Nanobody replacements against a Bacillaceae CRP/FNR family transcriptional regulator

Target, a CRP/FNR family transcriptional regulator from Bacillaceae: MCFRICSVGEIIGELTLFTNEPKYLLTAKVIEDGEVAVIKKDYLEEQLLLNPTLTFEYMQWLSNHARRTQTKFRDLILHGKKGALYSTLIRMCNSYGIRLKNGSILIDLPLKNQDLANFCGTTRESVNRMLNSLKQNGVISVSKGKITIHDLDYLKKEVQCDNCPVEICRIE

Starting nanobody, numbered sequentially along the chain: DVQLQESGGGLVQAGGSLRLSCAASGSISSFPLVGWWRQAPGKEREFVARILKSGKIDLADSVKGRFTISIDSAENTLALQMNRLKPEDTAVYYCFAFNGDDYWGQGTQVTVSS

Predicted structure:
């Protein structure tokens, strides 16, 4: 099961800060070549203790991250596997969406049905059936492994989404 | 490969009406997105109207209340009904379809005189 896709400006491993027995509970996997900055736990903890401005910014980031996790979990529970998929697609539009000249939104991230299944907590076959239904109804198109959303409002209506803050309704 | 051909353009006085039609080589109702764009002299091509396979219709703000887009499944045509035309509606109007790739018609001239 996949919880996040991270890009520039996102932090991983942060849940080990200020703990007595820090252990990583999740695995990080590289999707696209790049660079990361590595900050030692003890050094970052010391800097947070010495700098109230930095601590406040970290607390804001942590609060937003917690809200993203809670709303993702809510979406997985309340509307079944269909709602989980639609919520995931909406979040990916907010995180990786490029508005096309024809008014549609291209999710600029190659996604296999197995990847979507991992985000939604369901099977690849279930995702494939739901994506085919969306394609048949003209809500999405798929080309070269990327999904284009033609009717975002259809997805939002099905999960009864009332425009959650964009900073929270993301996949990061 | 999709072929699109527009018809119905012409000269009309301000306040008048025109109906544009677009014939397609494939079934229009099967395309995820079909619509109309226009290009006035010296300007970039701009969005006018689109209809999605889901039935959702989007219109540019400048034409809301005046233009209506529809699909005639029996004739396999995309139509644009243009009412209360203004001189600023003068442009070449292009039929557009998306079906994996973008497909454009050759365009039809609409001229609105004062």

All structures and binding effects here are computed, not measured.

1. The first mutant carries L52I in CDR2 and is predicted to outperform the starting binder. L52 rests against target H150 and D151, whereas I52 keeps only H150, and binder K56 trades its salt bridge with D151 for packing against it. These contacts don't explain the gain, though the beta-branched shape may fit better. L52I enters the baseline.

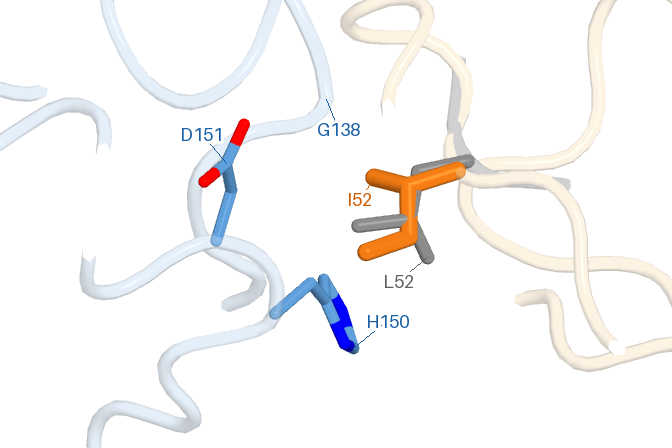
L52I beside target G138, H150 and D151, with the old side chain gray, the new one orange and target residues blue. Here and below, any dashes link polar atoms that lie close in one sampled model; some don't hold up in repeat predictions, and the text doesn't count them.

2. For L33Y in CDR1, predicted affinity improves. L33 touches target N102, but the larger ring of Y33 lies against target H150, and the pose shifts. Binder F47 and R50 now pack against N102, and I52 reaches target G138. Meanwhile binder W37 leaves N102, R50 leaves target G103, and K53 loses its hydrogen bond to the target Q136 backbone. The gain may come from the ring, the new seating or both. L33Y is kept.

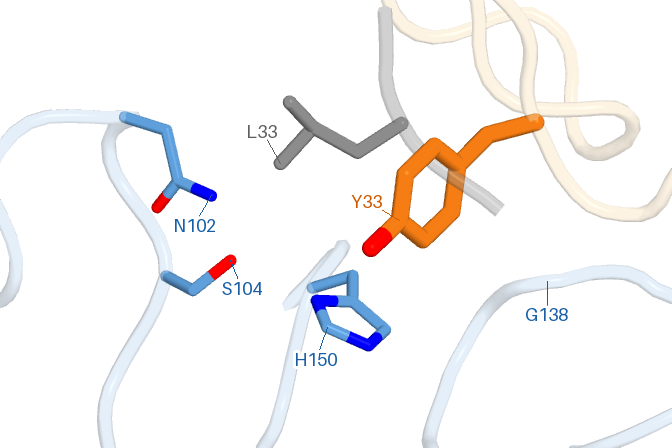
L33Y with target N102, S104, G138 and H150.

3. The computed outcome of P32M, also in CDR1, is a gain in binding. In the current pose P32 only grazes target K135 through G138, while M32 settles against G138 and S141, probably helped by its length and flexibility. Binder Y33 gains a hydrogen bond to target N102, framework E44 forms a salt bridge with target K101, and K53 recovers its bond to Q136, although binder S54 loses touch with target Y154. P32M joins the baseline.

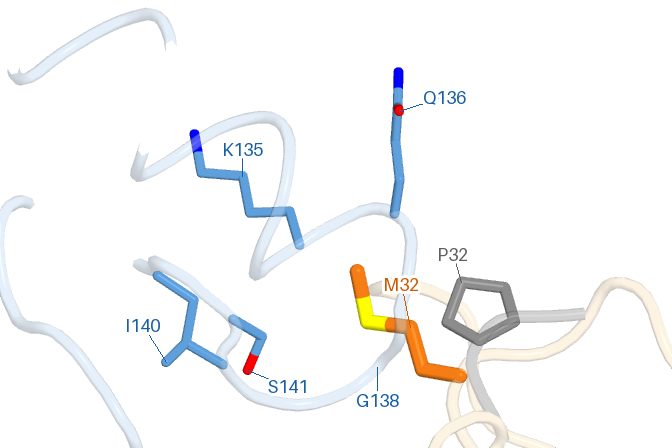
P32M with target K135, Q136, G138, I140 and S141.

4. The K53S mutant, in CDR2, is modelled as a much weaker binder. K53 hydrogen-bonds to the backbone of target Q136 and lies along N137, both helical residues. Serine bonds to the N137 and G138 backbone instead, and the salt bridge from binder E44 to target K101 disappears. The short side chain's new bonds apparently cannot substitute for lysine's reach and packing. K53 stays.

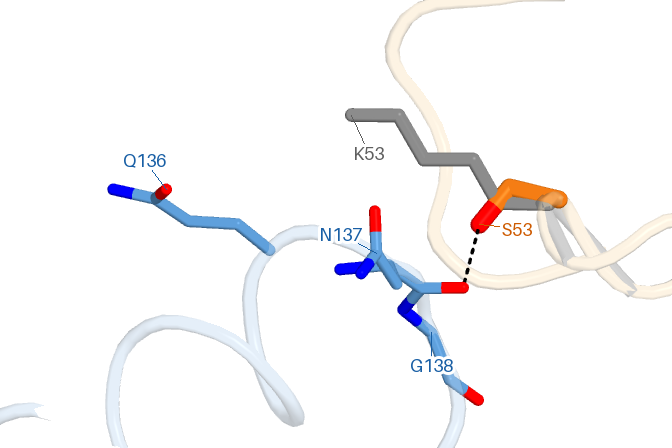
K53S with target Q136, N137 and G138.

5. With M32D in place, the binder is expected to fall far below the baseline. Aspartate still touches target G138 but misses S141, and binder I52 loses G138. A short, charged group is costly to strip of water and probably a poor substitute for methionine's nonpolar packing. M32 is retained.

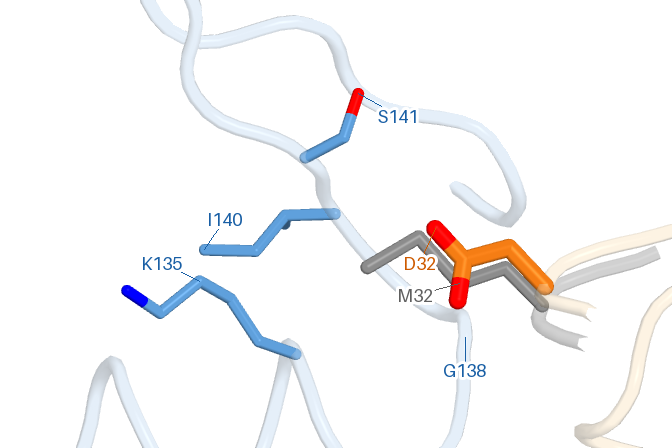
M32D with target K135, G138, I140 and S141.

6. The mutant carrying R50K in CDR2 is predicted to underperform the baseline by a wide margin. R50 hydrogen-bonds to the backbone of target N102 and H150 and to target S104, and also packs against N102. Lysine yields no reliable docking arrangement. Positive charge alone seems insufficient, likely because one amine cannot span the partners that arginine's broad guanidinium group does. R50 stays.

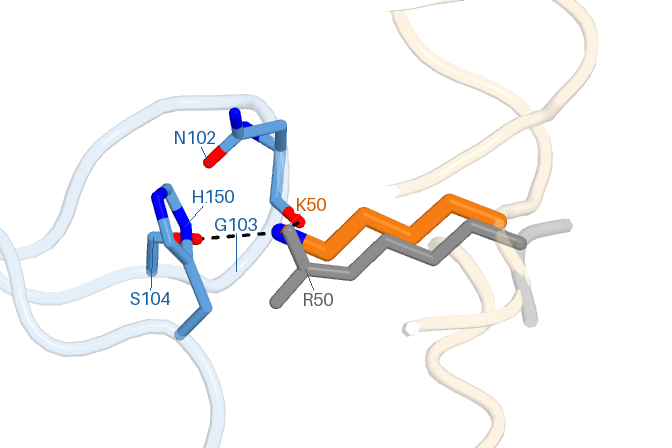
R50K with target N102, G103, S104 and H150.

7. For M32F, computed affinity declines. Phenylalanine keeps target G138 but, like aspartate, misses S141. The penalty is milder than with aspartate, suggesting that nonpolar character helps but a rigid ring fits less well than a flexible chain. The baseline keeps M32.

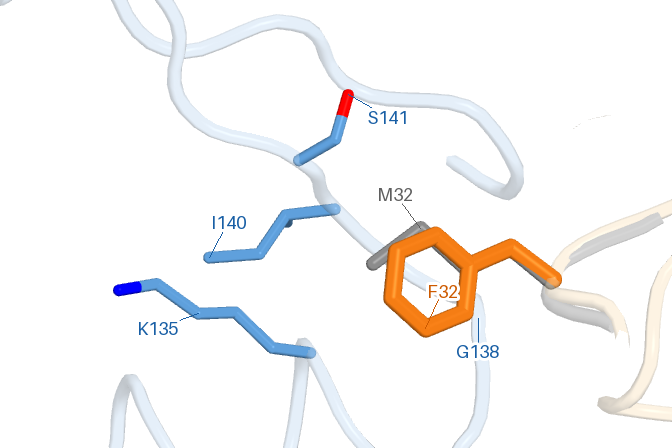
M32F with target K135, G138, I140 and S141.

8. The predicted outcome of Y33R is a large loss of binding. Y33 both lies against target H150 and hydrogen-bonds to target N102. With arginine, the complex cannot be modelled with confidence, so no new contacts can be assigned. Tyrosine's combination of a flat ring and a hydroxyl plausibly matters, since neither leucine nor arginine does as well. Y33 remains.

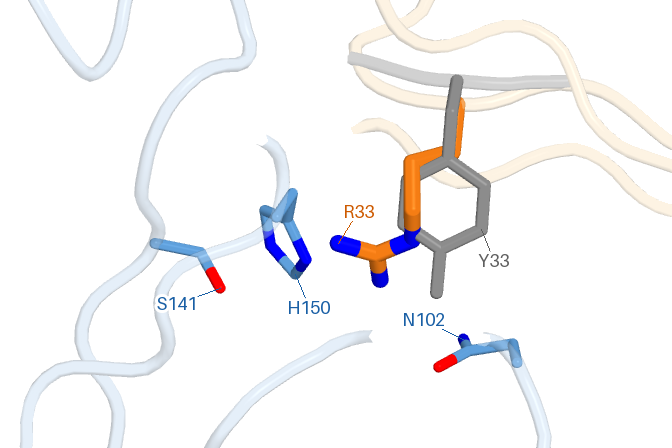
Y33R, overlaid on the earlier design's pose, with target N102, S141 and H150.

9. The I52L mutant, which restores the original residue, is seemingly a weaker binder in the model. I52 sits against target G138 and H150, while leucine contacts H150 and D151. Binder S54 also loses its backbone hydrogen bond with target N137, and binder K56 stops packing against D151. Isoleucine has now come out ahead in two backgrounds, which suggests that the position of the branch matters. I52 stays.

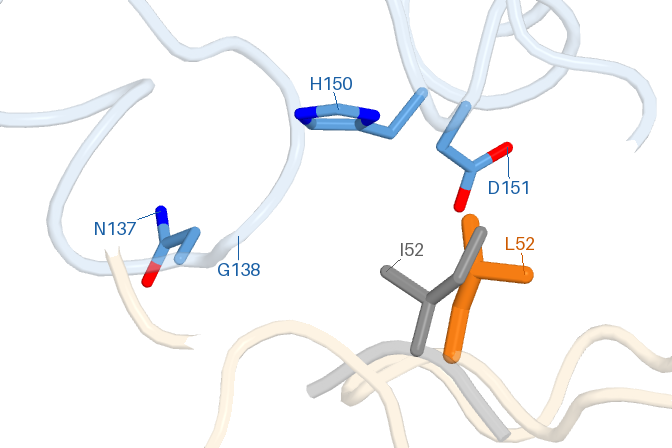
I52L with target N137, G138, H150 and D151.

10. With S54T in CDR2, the binder is predicted to roughly match the baseline. Both hydroxyls can serve as a partner for target D151, and that hydrogen bond persists. Threonine adds packing against D151 and target Y154, but the backbone bond with target N137 goes, as does the contact between binder I52 and target G138. The gains and losses may simply cancel. S54 is retained.

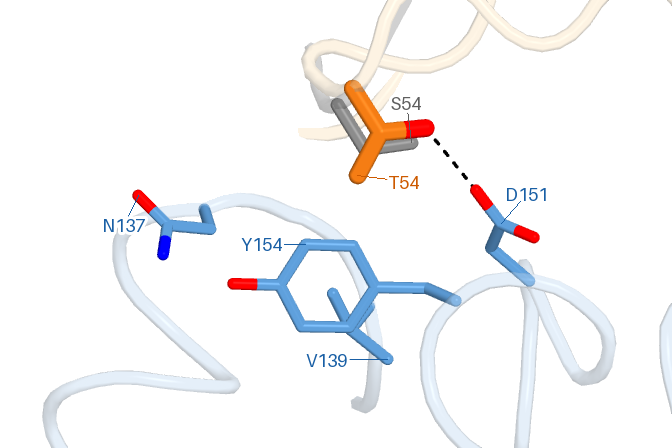
S54T with target N137, V139, D151 and Y154.

11. The mutant carrying I52S is expected to do far worse than the baseline. Isoleucine's packing against target G138 and H150 gives way to a complex with no dependable placement. Since leucine costs less than serine, this position appears to need hydrophobic bulk first and the best shape second. I52 remains.

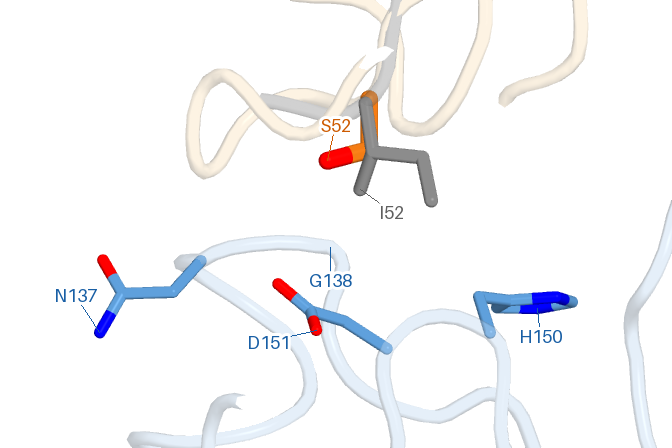
I52S, overlaid on the earlier design's pose, with target N137, G138, H150 and D151.

12. For R50T, predicted affinity drops sharply, and the model gives no trustworthy binding mode. Threonine can form hydrogen bonds, but is presumably too short to link target N102, S104 and H150 as arginine does. The baseline keeps R50.

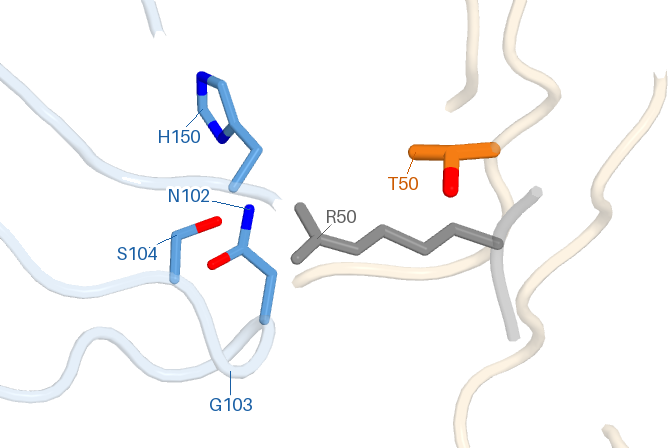
R50T with target N102, G103, S104 and H150.

13. The computed outcome of R50G is a large loss of binding. Glycine removes the side chain that ties target N102, S104 and H150 together, and the resulting orientation is uncertain. Taken with lysine and threonine, this points to a need for arginine's length and hydrogen-bond geometry. R50 stays.

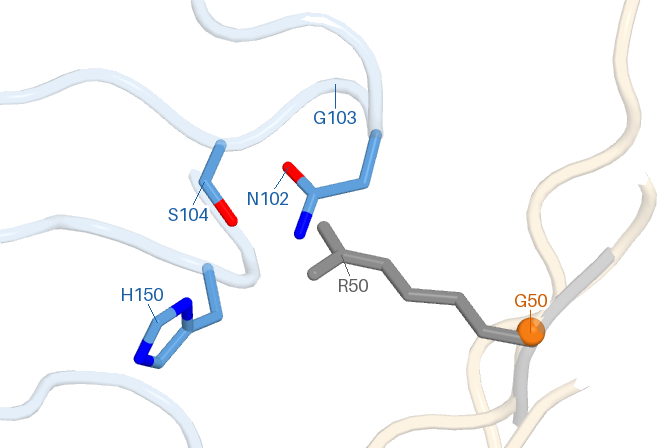
R50G, overlaid on the earlier design's pose, with target N102, G103, S104 and H150.

14. The F98A mutant, in CDR3, is modelled as a weaker binder. F98 packs against S141 on a target strand, whereas alanine makes no consistent contact. Binder Y33 also loses its hydrogen bond to target N102, so the ring may both cover the target and help position that tyrosine. F98 is kept.

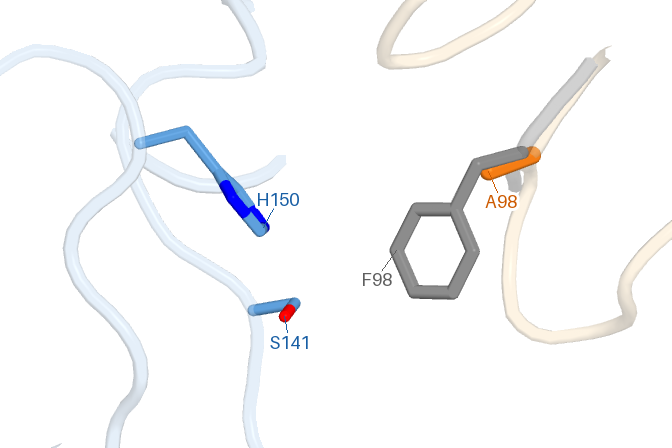
F98A with target S141 and H150.

15. With K53Q in place, the binder is predicted to underperform the baseline. Glutamine preserves the packing against target N137 but lacks lysine's bond to the Q136 backbone, and binder M32 loses target S141. The loss is smaller than with serine, consistent with a longer side chain doing part of lysine's job. K53 remains.

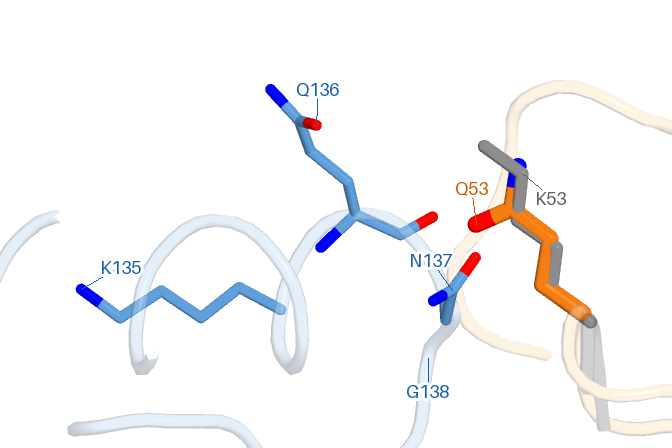
K53Q with target K135, Q136, N137 and G138.

The best design overall combines L52I, L33Y and P32M. It is predicted to bind far better than the starting nanobody, with moderate confidence in the modelled interface.

Final sequence: DVQLQESGGGLVQAGGSLRLSCAASGSISSFMYVGWWRQAPGKEREFVARIIKSGKIDLADSVKGRFTISIDSAENTLALQMNRLKPEDTAVYYCFAFNGDDYWGQGTQVTVSS

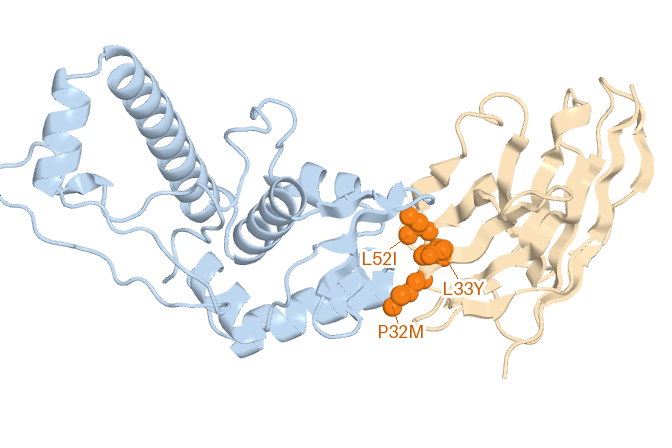
The final complex, with the target pale blue, the binder pale orange and side chains that differ from the start as orange spheres.

For this target, the predictions favor an arginine at binder position 50, bridging target N102, S104 and H150, and a tyrosine at 33 that lies against H150 and bonds to N102. Around target G138, S141 and H150 they favor well-fitted nonpolar side chains: flexible methionine at 32, beta-branched isoleucine at 52 and bulky phenylalanine at 98. Binder position 53 does best with a lysine reaching the target Q136 backbone, while 54 accepts either serine or threonine as a partner for target D151. Binder E44, F47 and K56 also make contacts but are untested.

The predictions argue against replacing R50, even with lysine, against the charged replacements M32D and Y33R, and against shrinking 52, 53 or 98. Even chemically similar swaps such as M32F and I52L are expected to cost affinity, so shape appears to count along with chemistry.